# A nanobody interface on a fungal polysaccharide biosynthesis domain

The target was a fungal polysaccharide biosynthesis domain-containing protein.

Target sequence: MHHAETYFKLISSFDASKLRLTNIDDEILKDFEENFPEIDVLHLDEKHFKTPEAKEKWRVWINKYEKRVNEFNFGSLIRTDARDDYTEQNTMFGVRMQFYAIEIARNKKGLNDAVRKQ

Starting nanobody, numbered sequentially along the chain: QVQLVESGGGLVQAGGSLRLSCAASGRTFSVAAMGWFRQAQGKEREFVATIDSIDGDTYYTNSVKGRFTISRDDATNTVYLQMNSLKPEDTAIYYCAASKSAYMSRQPRPSDYDYWGQGTQVTVSS

All structures and binding effects described here were computed, and none were measured.

## CDR3 and the target's helices

Trial 1 made two replacements in the binder's CDR3, Lys100→Phe and Tyr103→Arg. Lys100 had rested against target Phe74 and shared a backbone hydrogen bond with Gly75, while Tyr103 had packed against target Arg59, Ile62 and Val95. The result was a large predicted loss relative to the starting design, which remained the running best. No reliable pose emerged. Arginine may have been a poor match for a partly hydrophobic site that already held a positive charge, but either replacement could have been responsible.

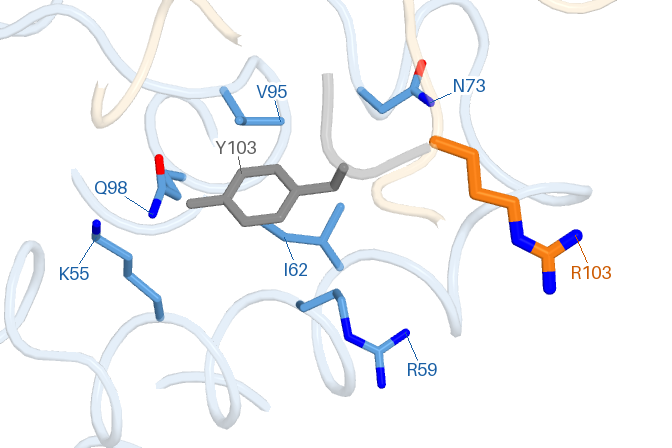
Tyr103→Arg is laid onto the earlier pose near target Arg59, Ile62 and Val95, with the old side chain gray, the new one orange and target residues blue. Here and below, any dashes link polar atoms that lie close in one sampled model; a bond that most other predictions lack is treated as absent in the text.

Trial 2 tested Arg106→Phe alone. The binder's arginine had formed a salt bridge with target Glu56, while lying near the like charge of target Arg59. The variant underperformed in silico and was dropped. Its binding mode was uncertain, but phenylalanine cannot pair with a carboxylate, so the salt bridge was probably worth more than the nearby repulsion cost.

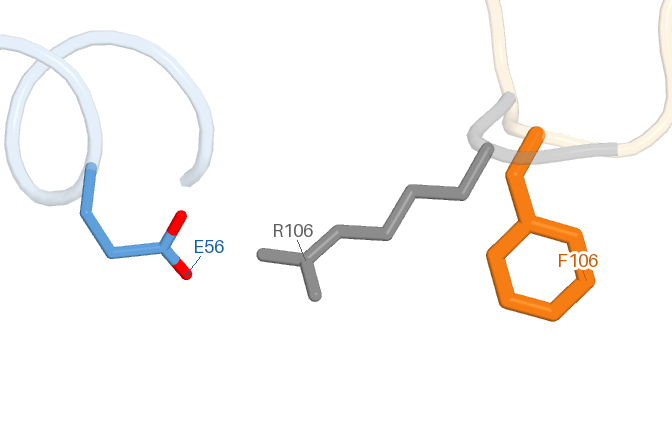
Arg106→Phe is shown with target Glu56.

Trial 3 combined Arg27→Leu in CDR1 with Tyr103→Phe. Arg27 had only grazed target Met1, and Tyr103 had lain against target Arg59, Ile62 and Val95. Predicted binding was essentially unchanged, and the running best stayed. Neither new residue held a steady contact, binder Phe29 left target His2, and binder Met104 settled against target Arg59. These contacts did not readily explain the even result.

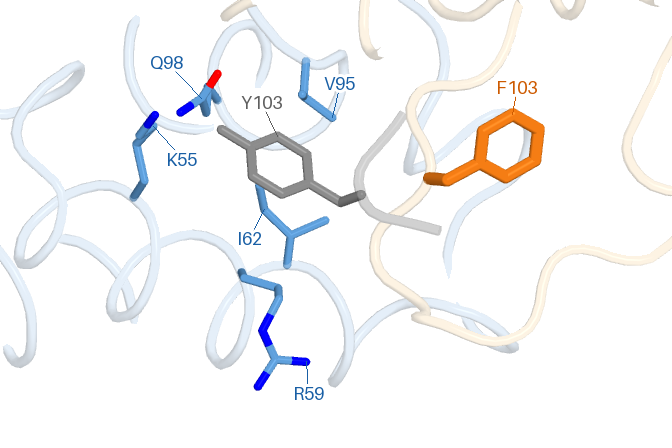
Tyr103→Phe is shown near target Arg59, Ile62 and Val95.

Trial 4 paired Asp57→Leu in CDR2 with Tyr103→Asn. The aspartate had made a salt bridge to target Lys55, and the tyrosine had covered the patch around target Ile62. A large predicted loss ruled the pair out. The binder could not be placed with confidence, plausibly because it had given up both a charge pair and a broad packing surface.

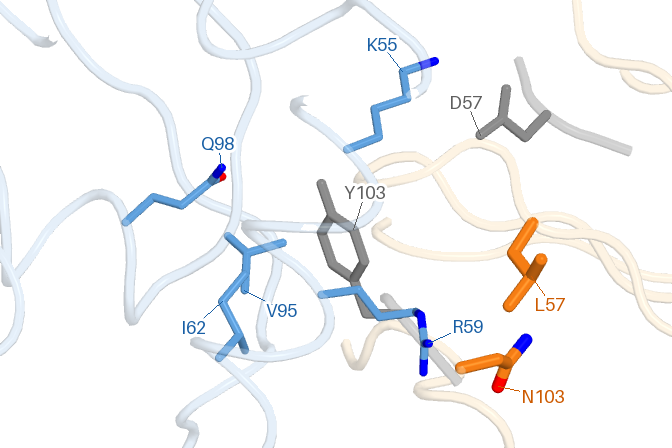
Tyr103→Asn and Asp57→Leu are shown with target Lys55, Arg59, Ile62 and Val95.

## CDR2 and the strand at target Phe93

Trial 5 introduced Ile54→Leu and Asp55→Gly. Ile54 had packed along target Phe93, Gly94 and Val95, while Asp55 had paired with target Lys50 and leaned on Lys55. This design underperformed the running best in silico and was not kept. The pose shifted, leaving Leu54 against target Arg59 and Val95 and Gly55 scarcely touching Lys55. Binder Asp52 found a salt bridge to target Arg59, and Tyr103 traded target Val95 for Asn63. The new contacts apparently did not make up for the weaker fit along the strand and the missing carboxylate.

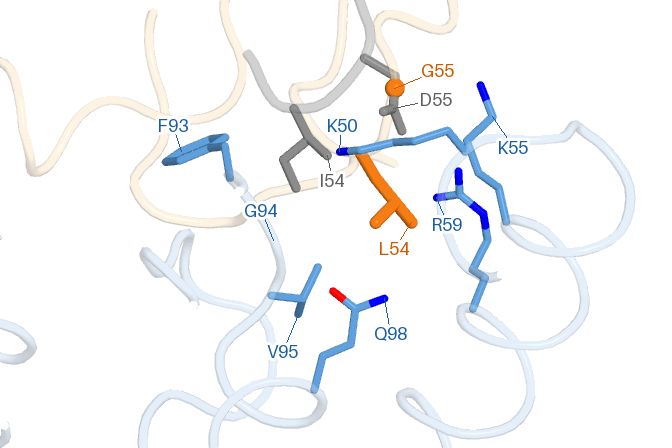
Ile54→Leu and Asp55→Gly are shown with target Lys50, Lys55, Phe93, Gly94 and Val95.

## The loop at target Asn73

Trial 6 made Val31→Ile in CDR1 and Ser101→Gly in CDR3. Val31 had brushed target Phe93, and Ser101 had hydrogen-bonded to target Asn73. The pair gave a predicted gain and became the running best. Ile31 had no stable contact, Gly101 only skimmed target Asn73 and Phe74, and binder Phe29 left target His2. However, binder Arg106 now packed against target Arg59, and Arg109 formed a salt bridge with target Glu66, although binder Asp112 also approached that acid. Glycine may have let CDR3 settle differently, but neither replacement was tested alone.

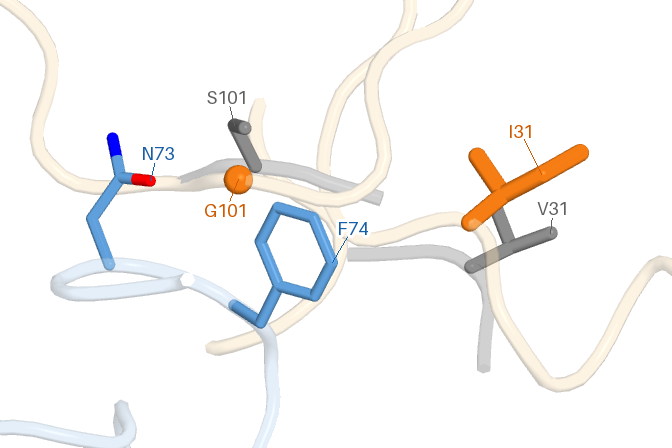
Ser101→Gly and Val31→Ile are shown with target Asn73 and Phe74.

Trial 7 added Ser53→Tyr and Ala102→Gly. Ser53 had been in marginal contact with target Phe93, while the backbone of Ala102 had hydrogen-bonded to target Asn73. The variant outperformed the running best in silico, and both replacements were carried forward. Their own contacts stayed the same, so the benefit was probably indirect. Binder Asp55 exchanged its salt bridge with target Lys50 for one with Arg59, and its packing against Lys55 for a backbone hydrogen bond. Binder Tyr59 also gained a hydrogen bond to target Arg59, while Arg106 stopped packing there.

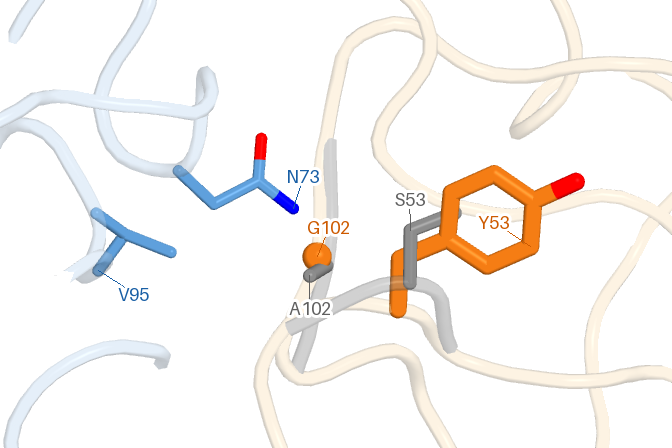
Ala102→Gly and Ser53→Tyr are shown with target Asn73 and Val95.

## The surface around target Arg59

Trial 8 tested Tyr103→Val alone. In the running best, this tyrosine packed against target Lys55, Trp58, Arg59, Ile62 and Val95, with a backbone hydrogen bond to Asn63. The outcome was a predicted loss, so tyrosine stayed. Val103 made no lasting contact, and binder Asp55 swung from target Arg59 back to Lys50. Although binder Met104 reached target Ile62, valine seemed too short to span the site, suggesting that hydrophobicity alone was insufficient.

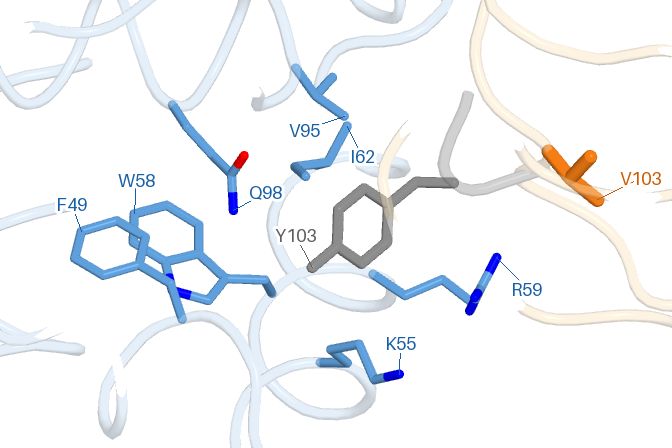
Tyr103→Val is shown among target Lys55, Trp58, Arg59, Ile62 and Val95.

In trial 9, Tyr59→Phe removed a hydroxyl from the binder's CDR2. That tyrosine had both packed against and hydrogen-bonded to target Arg59. The variant drew level in silico and was not adopted. Phe59 kept the packing without the hydrogen bond, which implied that the hydroxyl contributed little.

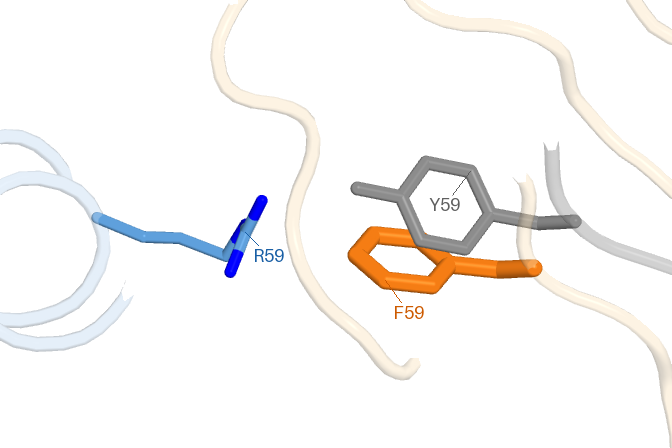
Binder Tyr59→Phe is shown beside target Arg59.

Trial 10 combined Phe29→Asp with Tyr103→Ala. Phe29 no longer had a regular partner, whereas Tyr103 filled the site between target Lys55 and Val95. The pair underperformed in silico and was set aside. Asp29 found no steady partner either, Ala103 kept only the backbone bond to target Asn63, and binder Tyr59 lost its hydrogen bond. Removal of the ring at position 103 was the likelier cause.

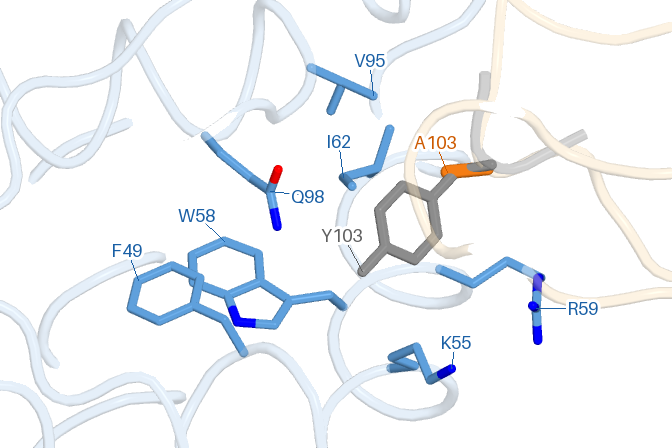
Tyr103→Ala is shown among target Lys55, Trp58, Arg59, Ile62 and Val95.

## Where CDR2 and CDR3 meet target Val95

Trial 11 made Ile54→Glu and Gly102→Ile. Ile54 had lain along target Phe93, Gly94 and Val95, and Gly102 had made backbone hydrogen bonds to target Asn73. The variant underperformed by a wide margin in silico, leaving the running best in place. It had no dependable pose. Putting a charge against a hydrophobic strand was probably costly, although the added bulk at position 102 may have contributed.

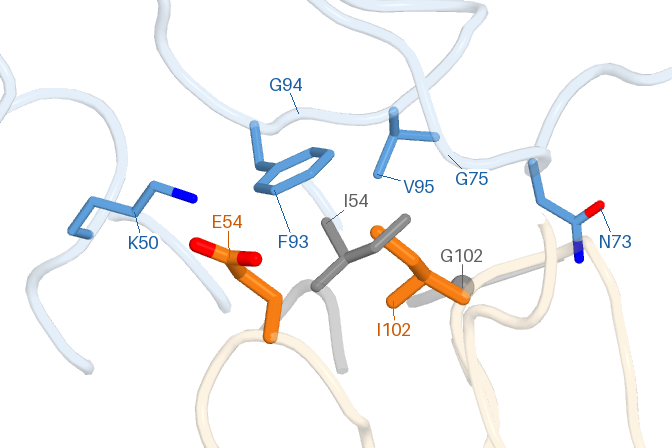
Gly102→Ile and Ile54→Glu are shown with target Asn73, Phe93, Gly94 and Val95.

Trial 12 used Tyr103→Gly alone, removing the side chain that had reached from target Lys55 and Trp58 to Val95. The predicted loss was large, and the replacement was rejected. Gly103 held no steady contact, and the only addition was binder Asp55 packing against target Lys55. An empty site and a more flexible backbone could both have weakened predicted binding.

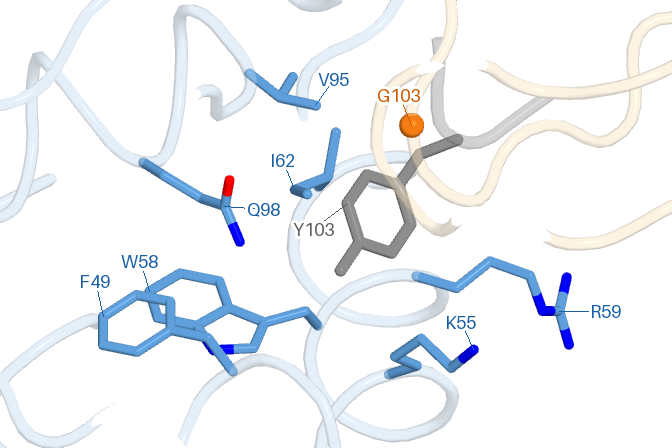
Tyr103→Gly is shown among target Lys55, Trp58, Arg59, Ile62 and Val95.

## CDR3 and its charged surroundings

Trial 13 joined Tyr103→Phe with Arg106→Ser. Tyr103 had occupied its site around target Ile62, and Arg106 had paired with target Glu56 close to Arg59. This brought a predicted loss, and neither replacement was retained. Phe103 preserved the packing, though not the backbone bond to target Asn63. Ser106 made no consistent contact, and binder Arg109 lost its salt bridge to target Glu66. Read alongside trials 2 and 3, this pointed more to the missing arginine than to the missing hydroxyl.

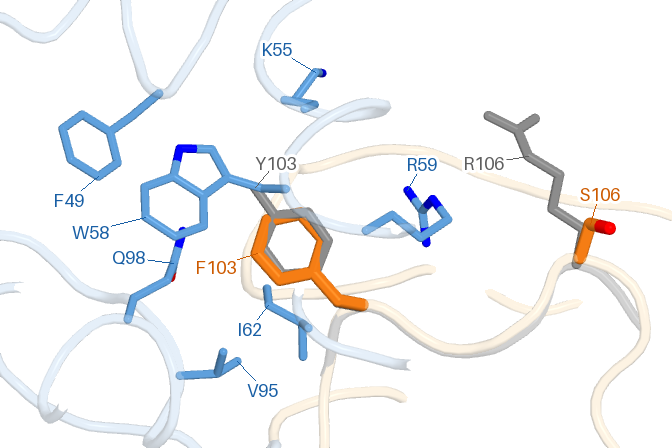
Tyr103→Phe and Arg106→Ser are shown with target Lys55, Trp58, Arg59, Ile62 and Val95.

Trial 14 tested Asp57→Asn with Tyr103→Leu. Asp57 had formed a salt bridge with target Lys55, which Tyr103 had also touched as part of its broad site. The design underperformed in silico and went no further. Neutral Asn57 lost steady contact, and binder Arg106 parted from target Glu56. Leu103 kept the backbone bond to target Asn63 but packed only against Ile62 and Val95. Reduced packing and lost charge pairs may have shared the cost.

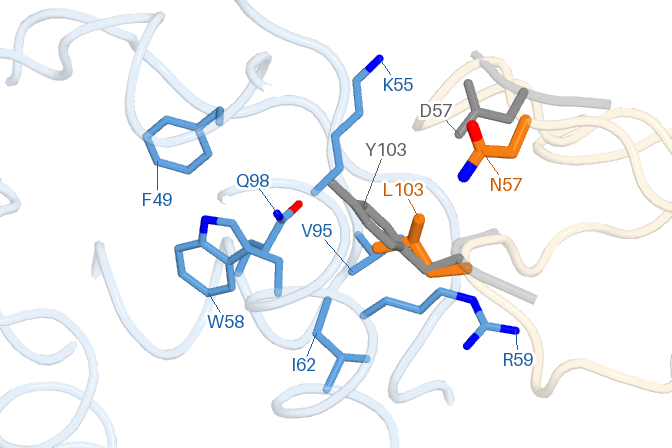
Tyr103→Leu and Asp57→Asn are shown with target Lys55, Trp58, Arg59, Ile62 and Val95.

## The tip of CDR3

Trial 15 combined Gly102→Ile and Tyr103→Gly. Gly102 had been bonded to target Asn73, and Tyr103 had covered the neighboring site around Ile62. A large predicted loss followed, and the running best held. Ile102 kept the backbone bonds and reached target Val95, but Gly103 had no firm contact, and binder Asp55 and Tyr59 lost their polar links to target Arg59. As trial 12 suggested, glycine at 103 could account for the result, and extra bulk next door did not compensate.

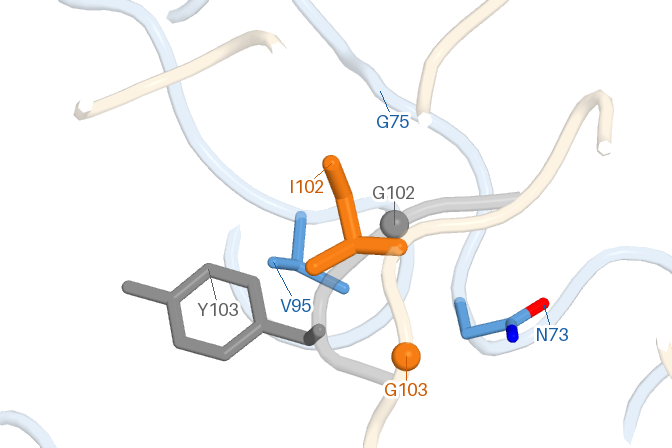
Tyr103→Gly and Gly102→Ile are shown with target Asn73, Gly75 and Val95, with the old binder laid onto the new pose.

Trial 16 made the single replacement Met104→Ile. The methionine had contacted the target through a backbone hydrogen bond to Arg59. Isoleucine produced a predicted gain and entered the running best. It kept that bond, while the backbone bond of binder Tyr103 moved from target Asn63 to Arg59, and binder Arg106 packed against Arg59 again. With no new side-chain contact of its own, the β-branched residue may have helped by shaping the loop.

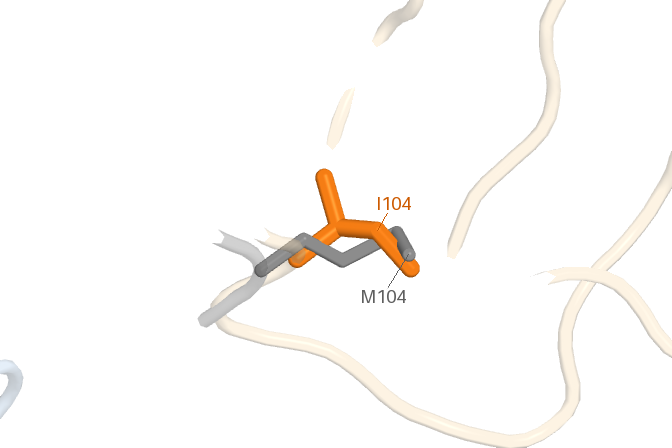
Met104→Ile is shown with no target residue close enough to be drawn.

Trial 17 introduced Gly102→Ser and Tyr103→Ser. Gly102 had bonded to target Asn73, while Tyr103 had filled its site and made a backbone bond to target Arg59. The pair fell far short of the running best in silico and was discarded. The pose moved: Ser102 kept its backbone bonds, Ser103 had no steady contact, and binder Asp55, Tyr59 and Ile104 lost their links to target Arg59. Serine probably could not replace the ring's packing.

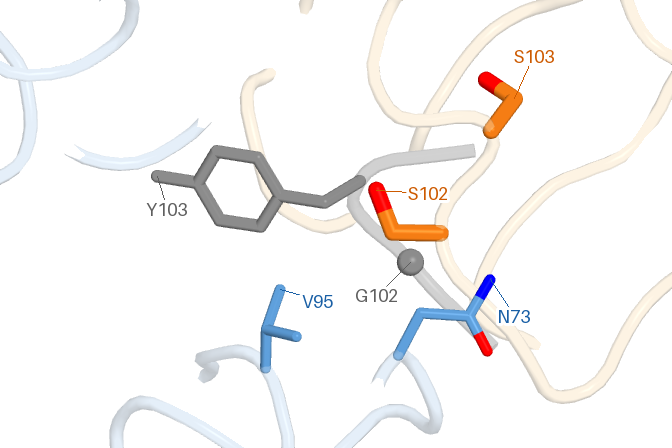
Tyr103→Ser and Gly102→Ser are shown with target Asn73 and Val95, with the old binder laid onto the new pose.

## The whole interface

The best design overall came from trial 16 and carried Val31→Ile, Ser53→Tyr, Ser101→Gly, Ala102→Gly and Met104→Ile. It showed a large predicted gain over the start, with a confidently modelled interface.

Final sequence: QVQLVESGGGLVQAGGSLRLSCAASGRTFSIAAMGWFRQAQGKEREFVATIDYIDGDTYYTNSVKGRFTISRDDATNTVYLQMNSLKPEDTAIYYCAASKGGYISRQPRPSDYDYWGQGTQVTVSS

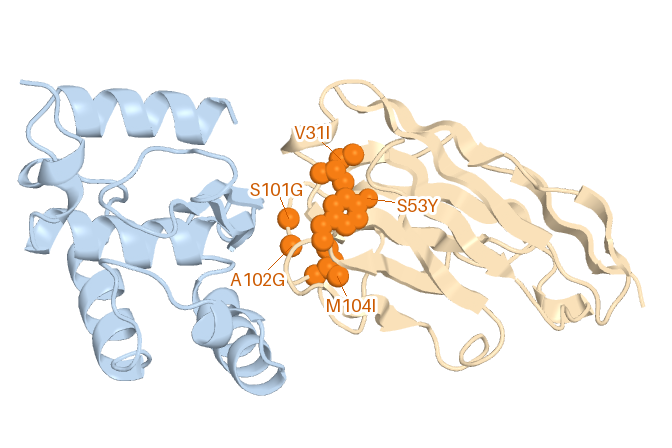
The final complex is shown with the target pale blue, the binder pale orange and the side chains that differ from the start as orange spheres.

The predictions favored an aromatic side chain at binder position 103, spanning target Lys55, Trp58, Arg59, Ile62 and Val95. Tyrosine served, and phenylalanine appeared tolerable. Every variant with a nonaromatic residue there underperformed, though only valine and glycine were tested alone.

Around that ring, the favored design placed hydrophobic Ile54 along the target's Phe93 strand and matched charges: binder Asp55 with target Arg59, Asp57 with target Lys55, and Arg106 with target Glu56. Binder position 59 accepted either tyrosine or phenylalanine. Binder Lys100 and Gly102 held the target's backbone at Gly75 and Asn73. Isoleucine was favored at 104, as were glycines at 101 and 102, although each glycine arrived with another replacement.

The predictions argued against removing the ring at 103 or the positive charge at 106 and, less certainly, against charging position 54 or neutralizing the acids at 55 and 57.